The binder covered a surface of the Pseudomonas aeruginosa UPF0167 protein PA1536 that was made mostly of loops, with a short stretch of strand and a little helix. Aromatic, polar and charged side chains were intermixed there. Candidates derived from a helical, 94-residue minibinder were ranked in turn, each built on and compared with the baseline, the best design up to that point. All structures were modelled, so every effect on binding is a prediction and not a measurement.

Target sequence: MNPPLPHFRYHPEPLASGSIEASATTCQCCGKARGYVYTGSPYSRHELPPGSLCPWCIADGSAAARYEASFSDDYPLLDAGVAADIVTEVCERTPGYTSWQQERWLVCCEDACAFRGDAGREEIGQLGAEGLAQRFADFAWPAITWQRLVDAYTPGGNPAIYRFDCLHCGQAHYDLDFT

Starting binder sequence: MSRKEKIKEYATQKGKGKKLAQELYYEAIKAAEAGDVEKAKEYLEDYILLLKLRQKKYKEEYGLSPKTIGSYMHFRLKRLEYMEKRLAELEAKQ

The predicted pose of the binder on its target:
């Protein structure tokens, strides 16, 4: 009987995000087939194709230790000045997520945010062009460009919008990503 | 397929352009650590090409402001700086 899926503080719904999936594949790290695999490839000098690692070896840090691996880029967290143990937990013991470009793990209240997956179509529609323009003011896009994005937005598409939640204040934060 | 053609093609597939950037960075560092200056330079050149193609796409296809492009490129530029420093250190030892 397989143990339950590990809990990931910074990626609490990894099945829903698609970063973990059901699979009979044997984990390259522990040699066990426990019914789930990580759908990505970590940053590593070793060859670790998609589906080669199980979430249990991510959660306990053994995959990161064995393969000198990181599941997410640490620079956004280091640049924001979060505590080293938080950086280690996100990058070495938390599944990453599929993105067009290098992921930018968001920070709020001096902690990493919890990654929630692609923003839903309904929630982007509720934010609307004005809400997105406010959150991404530095883009300097005209209102019509934001409206076209809202009208065409599909979770998992291009552009991608990723949702993060602050674990302390509960504020939702978004990152916008492109091909 | 050439490396330059691979770089262009992978930019259109979610996750593969990101993976290529990661591969170029790690292969450059790995070559530098092994003392293989010629190979490290080759990977560095490919990484620079990736950055140039990315900056061009952000500007031309997505109309992003220079400030926003700088924000999106910040991390990759930091890794480029590190790779250039490591290569210069190796060349000075030769």
């Amino acid at each position: 009987m397989n143990p339950p899926l590990p809990h990931f503080r910074y990626h609490p719904e990894p099945l829903a995000s698609g970063s973990i999936e059901a699979s009979a594949t044997t984990c390259q790290c522990c040699g066990k087939a426990r019914g789930y695999v990580y759908t990505g490839s970590p940053y590593s000098r070793h060859e670790l194709p998609p589906g080669s690692l199980c979430p249990w070896c991510i959660a306990d840090g053994s995959a990161a230790a064995r393969y000198e691996a990181s599941f997410s880029d640490d620079y956004p967290l280091l640049d924001a000045g979060v505590a080293a143990d938080i950086v280690t937990e996100v990058c070495e013991r938390t599944p990453g997520y599929t993105s067009w470009q290098q992921e930018r793990w968001l920070v709020c209240c001096e902690d990493a945010c919890a990654f929630r997956g692609d923003a839903g179509r309904e929630e982007i529609g509720q934010l609307g062009a004005e809400g997105l323009a406010q959150r991404f003011a530095d883009f300097a896009w005209p209102a019509i460009t934001w409206q076209r994005l809202v009208d065409a937005y599909t979770p998992g598409g291009n552009p991608a919008i990723y949702r993060f939640d602050c674990l302390h204040c509960g504020q939702a934060h978004y990152d916008l990503d492109f091909t | 397929m050439s490396r330059k053609e691979k770089i262009k093609e992978y930019a259109t597939q979610k996750g593969k352009g990101k993976k290529l950037a990661q591969e170029l960075y790690y292969e450059a560092i790995k070559a530098a650590e092994a003392g293989d200056v010629e190979k490290a330079k080759e990977y560095l050149e490919d990484y620079i090409l990736l950055l140039k193609l990315r900056q061009k796409k952000y500007k031309e296809e997505y109309g992003l402001s220079p400030k926003t492009i700088g924000s999106y490129m910040h991390f990759r530029l930091k890794r480029l700086e590190y790779m250039e420093k490591r290569l210069a250190e190796l060349e000075a030892k030769q």

The first candidate combined Q22N, A32V and F75I. In binder helix 2, Gln22 lay against target Tyr43 and Ala32 had no lasting contact; in helix 4, Phe75 rested on target Asp73 and Tyr75. For this variant, predicted binding deteriorated. Asn22 kept its partner and Val32 gained none, while Ile75 exchanged target Tyr75 for Gln102. The lost aromatic pairing may have contributed.

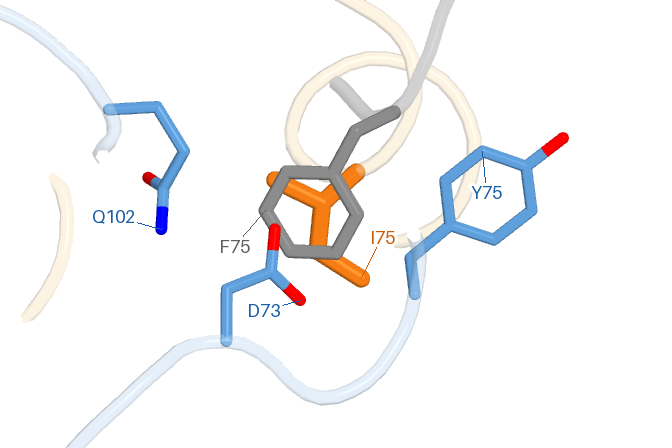
F75I near target Asp73, Tyr75 and Gln102, with the old side chain gray, the new one orange and target residues blue. Dashes in these pictures mark polar contacts in a single prediction; the text goes by what most predictions agree on, which may be fewer bonds.

The swaps Y26M, Y72I and F75L replaced three binder rings. Tyr26 had touched target Tyr43, and Phe75 target Asp73 and Tyr75. Tyr72, in helix 4, had nestled among target Arg104, Phe139, Leu176 and Phe178, hydrogen-bonding to the Leu176 backbone. This set underperformed the baseline in the predictions. Met26 only grazed target Arg45, and Leu75 met target Tyr75, Pro76, Asp79 and Arg104. Ile72 retained just target Phe139, suggesting that it filled its site poorly.

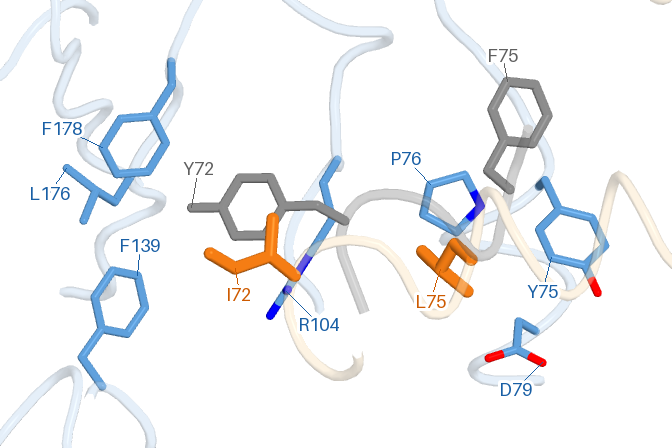
F75L and Y72I with target Tyr75, Pro76, Asp79, Arg104, Phe139, Leu176 and Phe178.

Y62N altered binder helix 3, where Tyr62 lay on target Phe178 and hydrogen-bonded to target Asn158, Thr179 and, through its backbone, Trp141. Carrying Y62N, the binder was predicted to attach far less firmly. It could no longer be placed reliably on the target. Asparagine can form hydrogen bonds, but probably lacked the reach and nonpolar surface needed here.

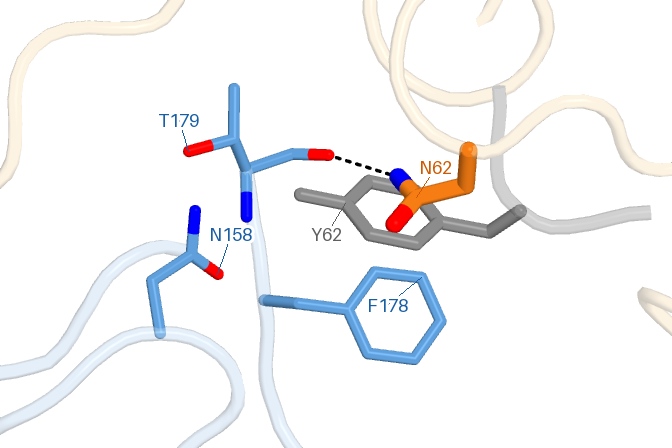
Y62N with target Asn158, Phe178 and Thr179.

R54H, T68L and F75D came together. Binder Arg54, in helix 3, had hydrogen-bonded to target Gln101 and the Thr179 backbone. Binder Thr68 had bonded to the target Asp138 backbone and touched Phe139, while Phe75 covered target Asp73 and Tyr75. These swaps were expected to weaken the complex. His54 scarcely reached its partners, Leu68 kept packing without the hydrogen bond, and Asp75 sat close to target Asp73. Charge repulsion and lost hydrogen bonds were both plausible costs.

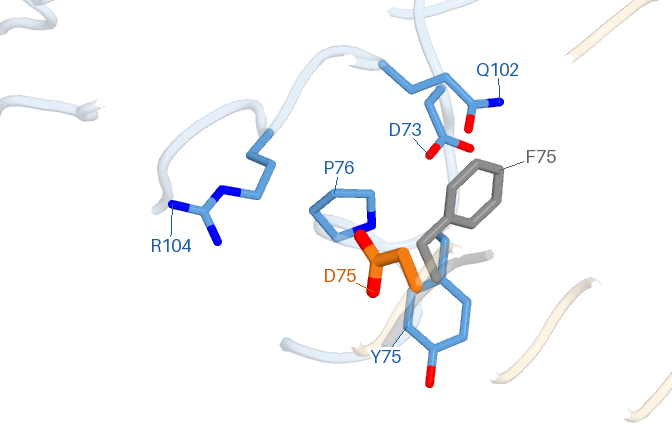
F75D among target Asp73, Tyr75, Pro76, Gln102 and Arg104.

Q22N was then examined alone, shortening the binder glutamine that lay against target Tyr43. Computed binding was essentially unaffected, and the baseline was kept. Asn22 preserved the contact, so either amide length seemed adequate. This pointed to F75I or A32V as the likelier liability in the first candidate.

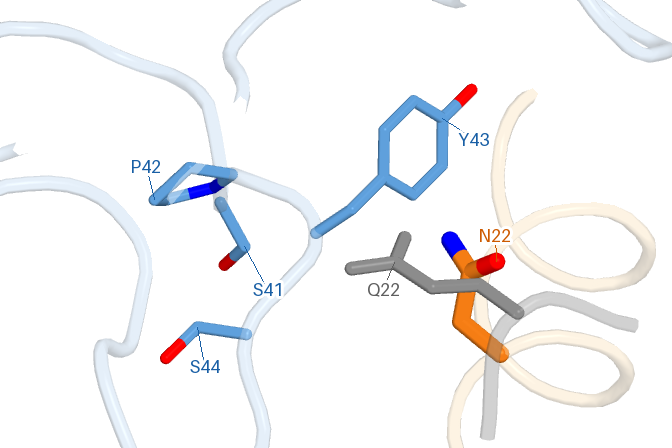
Q22N beside target Ser41, Pro42, Tyr43 and Ser44.

Another candidate carried K18H, T68V and Y72E. Binder Lys18, in helix 2, had hydrogen-bonded to target Tyr97 and Ser99, lain along Gln101 and Gln102, and formed a salt bridge with Glu103. Binder Thr68 and Tyr72 had engaged the patch around target Phe139. Predicted binding deteriorated sharply, and no dependable arrangement of the complex emerged. Losing the lysine's polar network or putting a carboxylate among hydrophobic residues could each have been responsible.

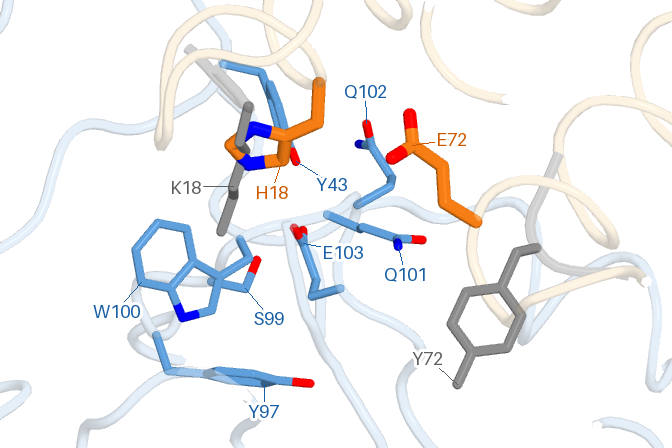
K18H and Y72E with target Tyr43, Tyr97 and Ser99 through Glu103.

F75M replaced only the binder ring that rested on target Asp73 and Tyr75. In the modelled ranking, it fell below the baseline. Met75 touched target Tyr75, Pro76 and Asp79 but left Asp73, and the salt bridge from binder Glu33 to target Arg45 disappeared. In this pose, a flat ring apparently suited the site better than a flexible chain.

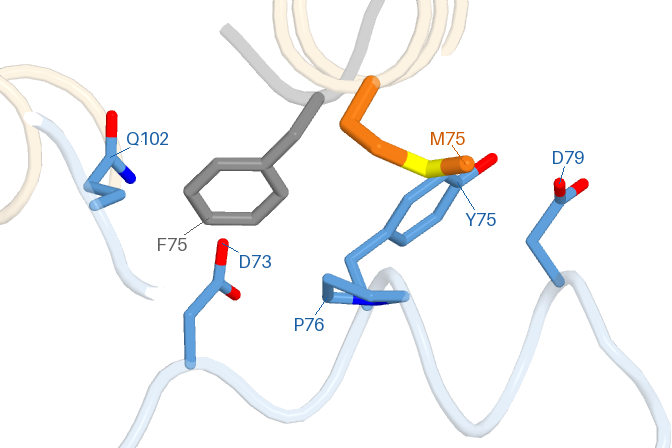
F75M with target Asp73, Tyr75, Pro76, Asp79 and Gln102.

F75M was also combined with Y26F and R86D. Binder Phe75 had touched target Asp73 and Tyr75, and Tyr26 target Tyr43, whereas Arg86 in helix 4 had no stable partner. With these swaps, the binder was predicted to attach far more firmly, and it became the baseline. The pose shifted: Phe26 lay along target Arg45, His46 and Glu47, Met75 met target Tyr43 and Asp73, and Asp86 formed a salt bridge with target Arg45. Binder Ile29 and His74 also engaged target Arg45 and Asp73, respectively. Because F75M alone had been unfavorable, the gain probably depended on one or both of its companions.

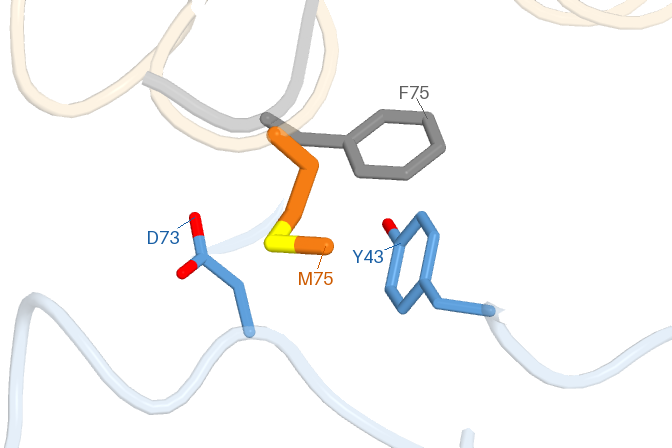
F75M with target Tyr43 and Asp73, the old binder laid onto the new pose.

K14G removed a binder side chain in helix 2 that had no persistent target contact in the shifted pose. The swap was expected to strengthen the complex slightly and was carried forward. Gly14 brushed target Trp100, Gln101 and Thr179. Less bulk may have eased the approach, although such faint contacts did not establish a cause.

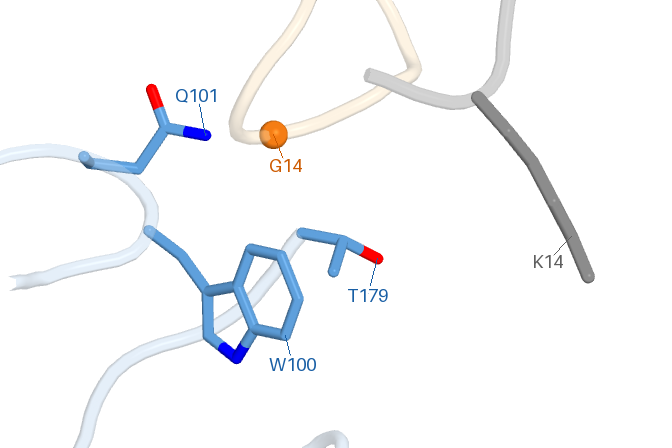
K14G with target Trp100, Gln101 and Thr179, the old binder superposed on the new pose.

T68L was examined singly, at a binder threonine that now only skimmed target Asp138. Modelled binding was about the same, and the swap was not retained. Leu68 lay against target Arg104, Asp138 and Phe139, but binder Ser71 lost its hydrogen bond to target Arg104, as did Arg54 to the target Thr179 backbone. The added packing and lost bonds may have cancelled.

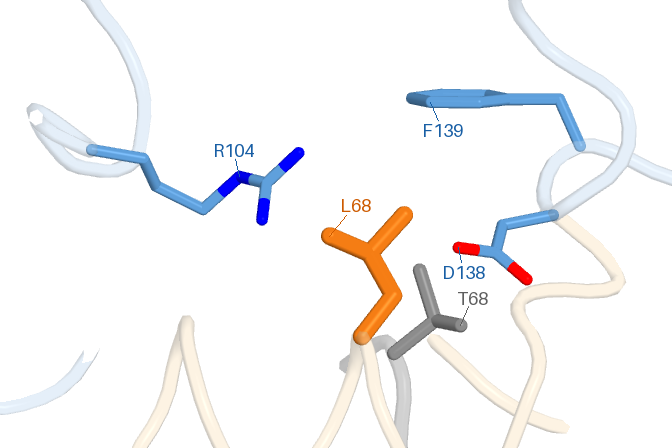
T68L with target Arg104, Asp138 and Phe139.

R54H, K57Y and L80E followed. Binder Arg54 and Lys57, both in helix 3, had hydrogen-bonded to the backbone of target Thr179, and Arg54 also to target Gln101; Leu80 in helix 4 lay outside the interface. For this variant, predicted binding deteriorated greatly, leaving no trustworthy pose. Thr179 ends the target chain, so nearby positive charges may have been useful, but Glu80 could also have disturbed the binder's own fold.

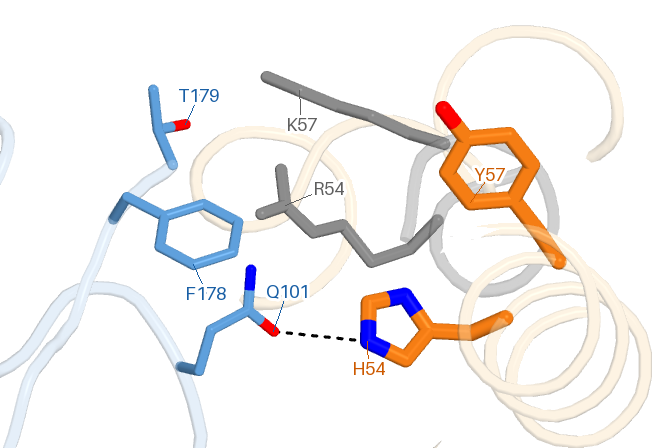
R54H and K57Y with target Gln101, Phe178 and Thr179.

H74Y enlarged a residue in binder helix 4 that touched target Asp73 and Tyr75, hydrogen-bonding to Asp73 and, through its backbone, to target Gln102. The candidate's computed standing was far below the baseline's. Its position on the target was unresolved. The larger phenol probably could not reproduce the fit and hydrogen-bond geometry of the imidazole.

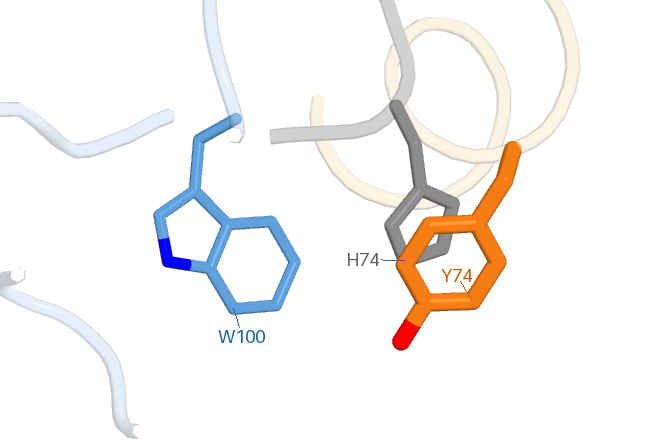
H74Y with target Trp100, the old binder laid onto the new pose.

Y62N was revisited in the current baseline, where binder Tyr62 lay against target Trp141 and Phe178 and kept its backbone bond to Trp141. Carrying asparagine, the binder was again predicted to attach far less firmly, with no reliable placement. The tyrosine's bonds to target Asn158 and Thr179 were already absent from this baseline, which made lost packing the likelier explanation.

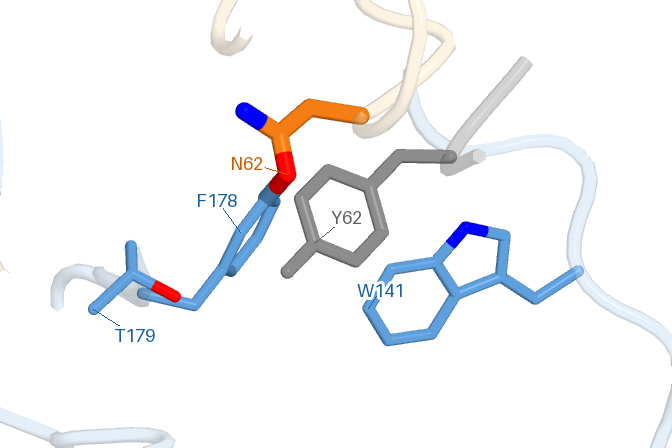
Y62N with target Trp141, Phe178 and Thr179.

Y25A, K57L and D86Y spanned three binder helices. Tyr25 had lightly touched target Ser44 and Arg45, Lys57 had bonded to the target Thr179 backbone, and Asp86 had paired with target Arg45. The set was expected to weaken the complex severely. No credible pose was available for inspection. Two polar links were removed at once, and trimming Tyr25 may have loosened the binder's helices, but these effects could not be separated.

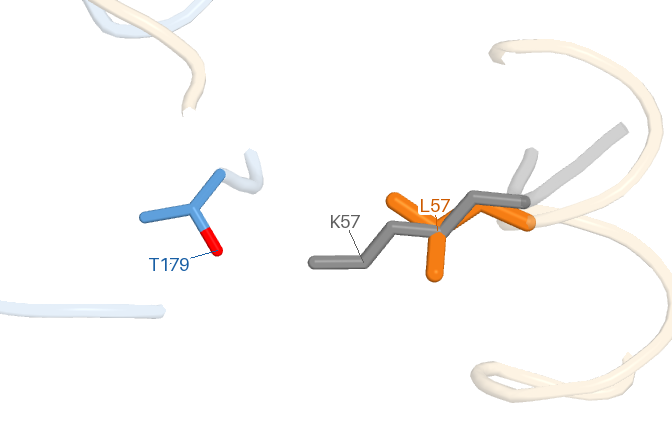
K57L beside target Thr179.

F26I was examined next, at the binder ring lying along target Arg45, His46 and Glu47. Predicted binding was greatly diminished. Ile26 kept target Arg45 and Glu47 but lost His46, and binder Lys18 and Arg54 lost hydrogen bonds elsewhere. A broad, flat side chain on this loop may have helped hold the rest of the interface in register.

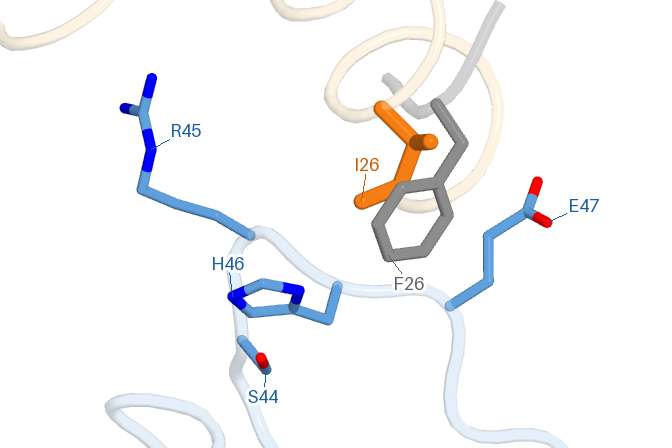
F26I along target Ser44, Arg45, His46 and Glu47.

Y58L changed a residue of binder helix 3 that leaned on target Gln101. For this variant, predicted binding improved, and it became the baseline. Leu58 settled against target Phe178, binder Tyr72 gained contact with target Gln101 and Phe178, and binder Arg76 bonded to the target Gln101 backbone. The smaller hydrophobic side chain probably let its neighbors seat more closely.

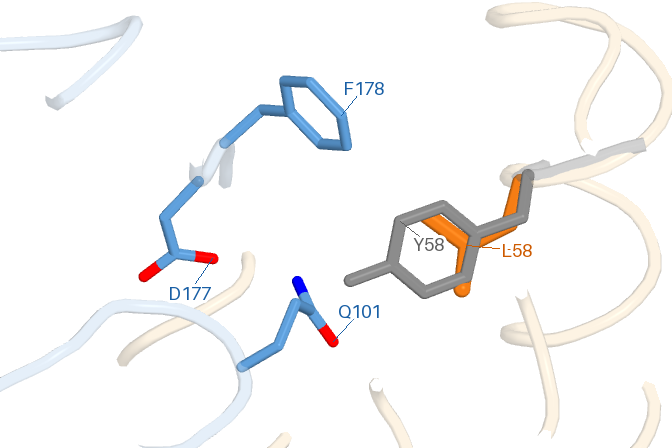
Y58L with target Gln101, Asp177 and Phe178.

I29Q, K57S and D86Y were applied together. Binder Ile29 had packed against target Arg45, Asp86 had formed a salt bridge with that arginine, and Lys57 had bonded to the target Thr179 backbone. The set roughly matched the baseline in the predictions and was not adopted. Gln29 hydrogen-bonded to the target Arg45 backbone, while Ser57 and Tyr86 made no lasting contacts. Either the lost links were dispensable or new ones compensated.

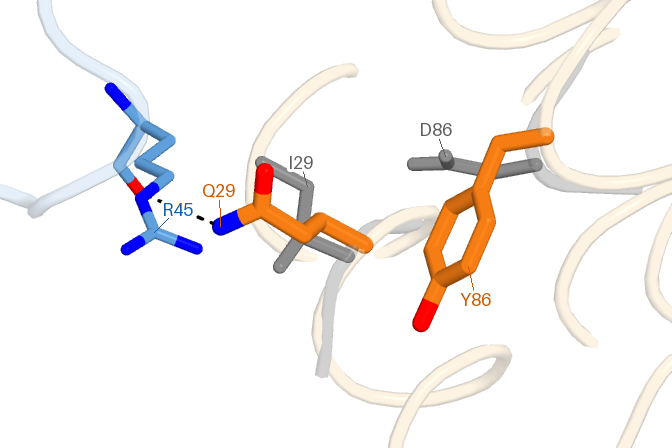
I29Q and D86Y around target Arg45.

G14L, F26N and Y62M formed another candidate. Binder Gly14 had grazed target Trp100, Gln101 and Thr179, Phe26 had covered target Arg45 through Glu47, and Tyr62 had engaged target Trp141 and Phe178. The swaps were expected to weaken the complex greatly. Leu14 pressed on target Trp100, Asn158 and Thr179, and Met62 preserved the tyrosine's contacts, but Asn26 disengaged. The loss at position 26 was a plausible cause, given F26I, though it was not isolated here.

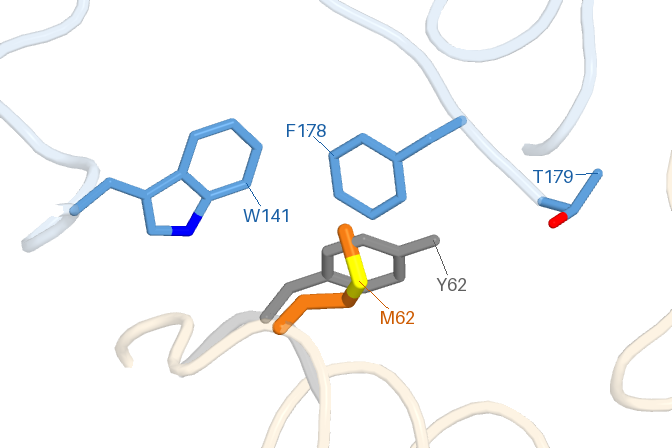
Y62M with target Trp141, Phe178 and Thr179.

G14Q, T68D and Y82D were examined at binder positions with only glancing contacts: Gly14 with target Trp100, Gln101 and Thr179, Thr68 with target Arg104 and Asp138, and Tyr82, in helix 4, with target Arg45. Computed binding was greatly diminished. The pose moved, bringing Gln14 onto target Trp100, Asp68 to target Ala140 and Trp141, and Asp82 into a hydrogen bond with target Tyr75. Binder Phe26 lost target Arg45 and His46, so the new contacts may have come at the expense of better ones.

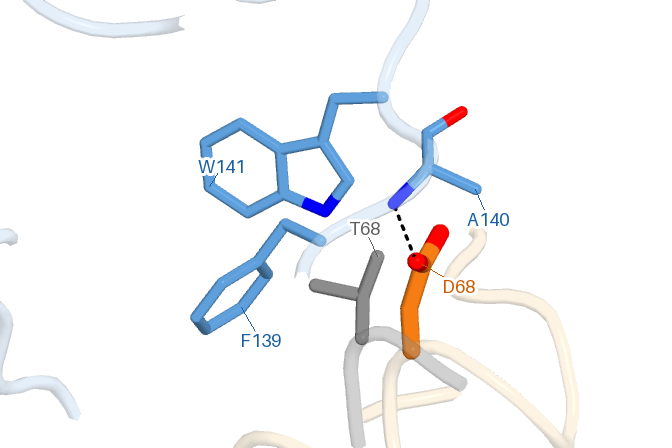
T68D with target Phe139, Ala140 and Trp141, the old binder superposed on the new pose.

The best design overall was the Y58L candidate, which carried K14G, Y26F, Y58L, F75M and R86D. It ranked far above the starting binder in predicted binding, and its interface was modelled with confidence.

Final binder sequence: MSRKEKIKEYATQGGKGKKLAQELYFEAIKAAEAGDVEKAKEYLEDYILLLKLRQKKLKEEYGLSPKTIGSYMHMRLKRLEYMEKDLAELEAKQ

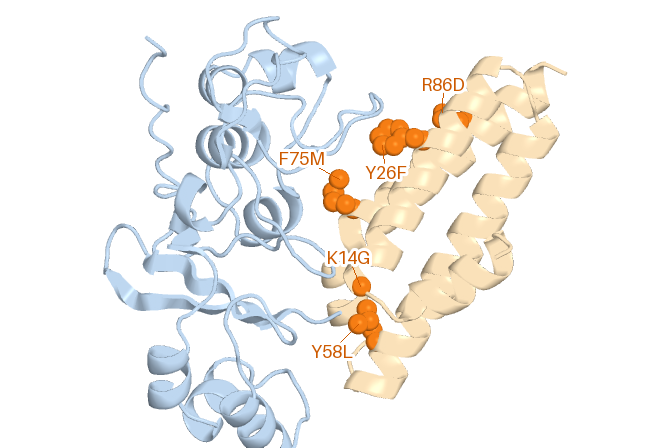
The whole final complex, with the target pale blue, the binder pale orange and side chains that differ from the start as orange spheres.

Taken together, the predictions favored a binder with a flat ring, Phe26, on the target loop from Arg45 to Glu47, and a hydrophobic group of Leu58, Tyr62, Leu64 and Tyr72 over target Phe139, Trp141, Leu176 and Phe178. Single swaps supported phenylalanine over isoleucine at binder position 26, leucine over tyrosine at 58, a large packing residue at 62, and histidine at 74 against target Asp73. The favored model also had polar links from binder Lys18 to target Ser99, from Arg54 and Arg76 to target Gln101, and from Ser71 to target Arg104, though none was tested alone. Glycine was slightly preferred to lysine at binder position 14, and Met75 succeeded only with its companion swaps and the shifted pose.

The predictions disfavored small polar residues at binder positions 26 and 62 and a larger ring at 74. Combinations that replaced binder Arg54 or Tyr72, or put an acid beside target Asp73, also fared poorly. There was more latitude at binder positions 22, 29, 57, 68 and 86, where certain swaps, alone or together, left predicted binding about the same.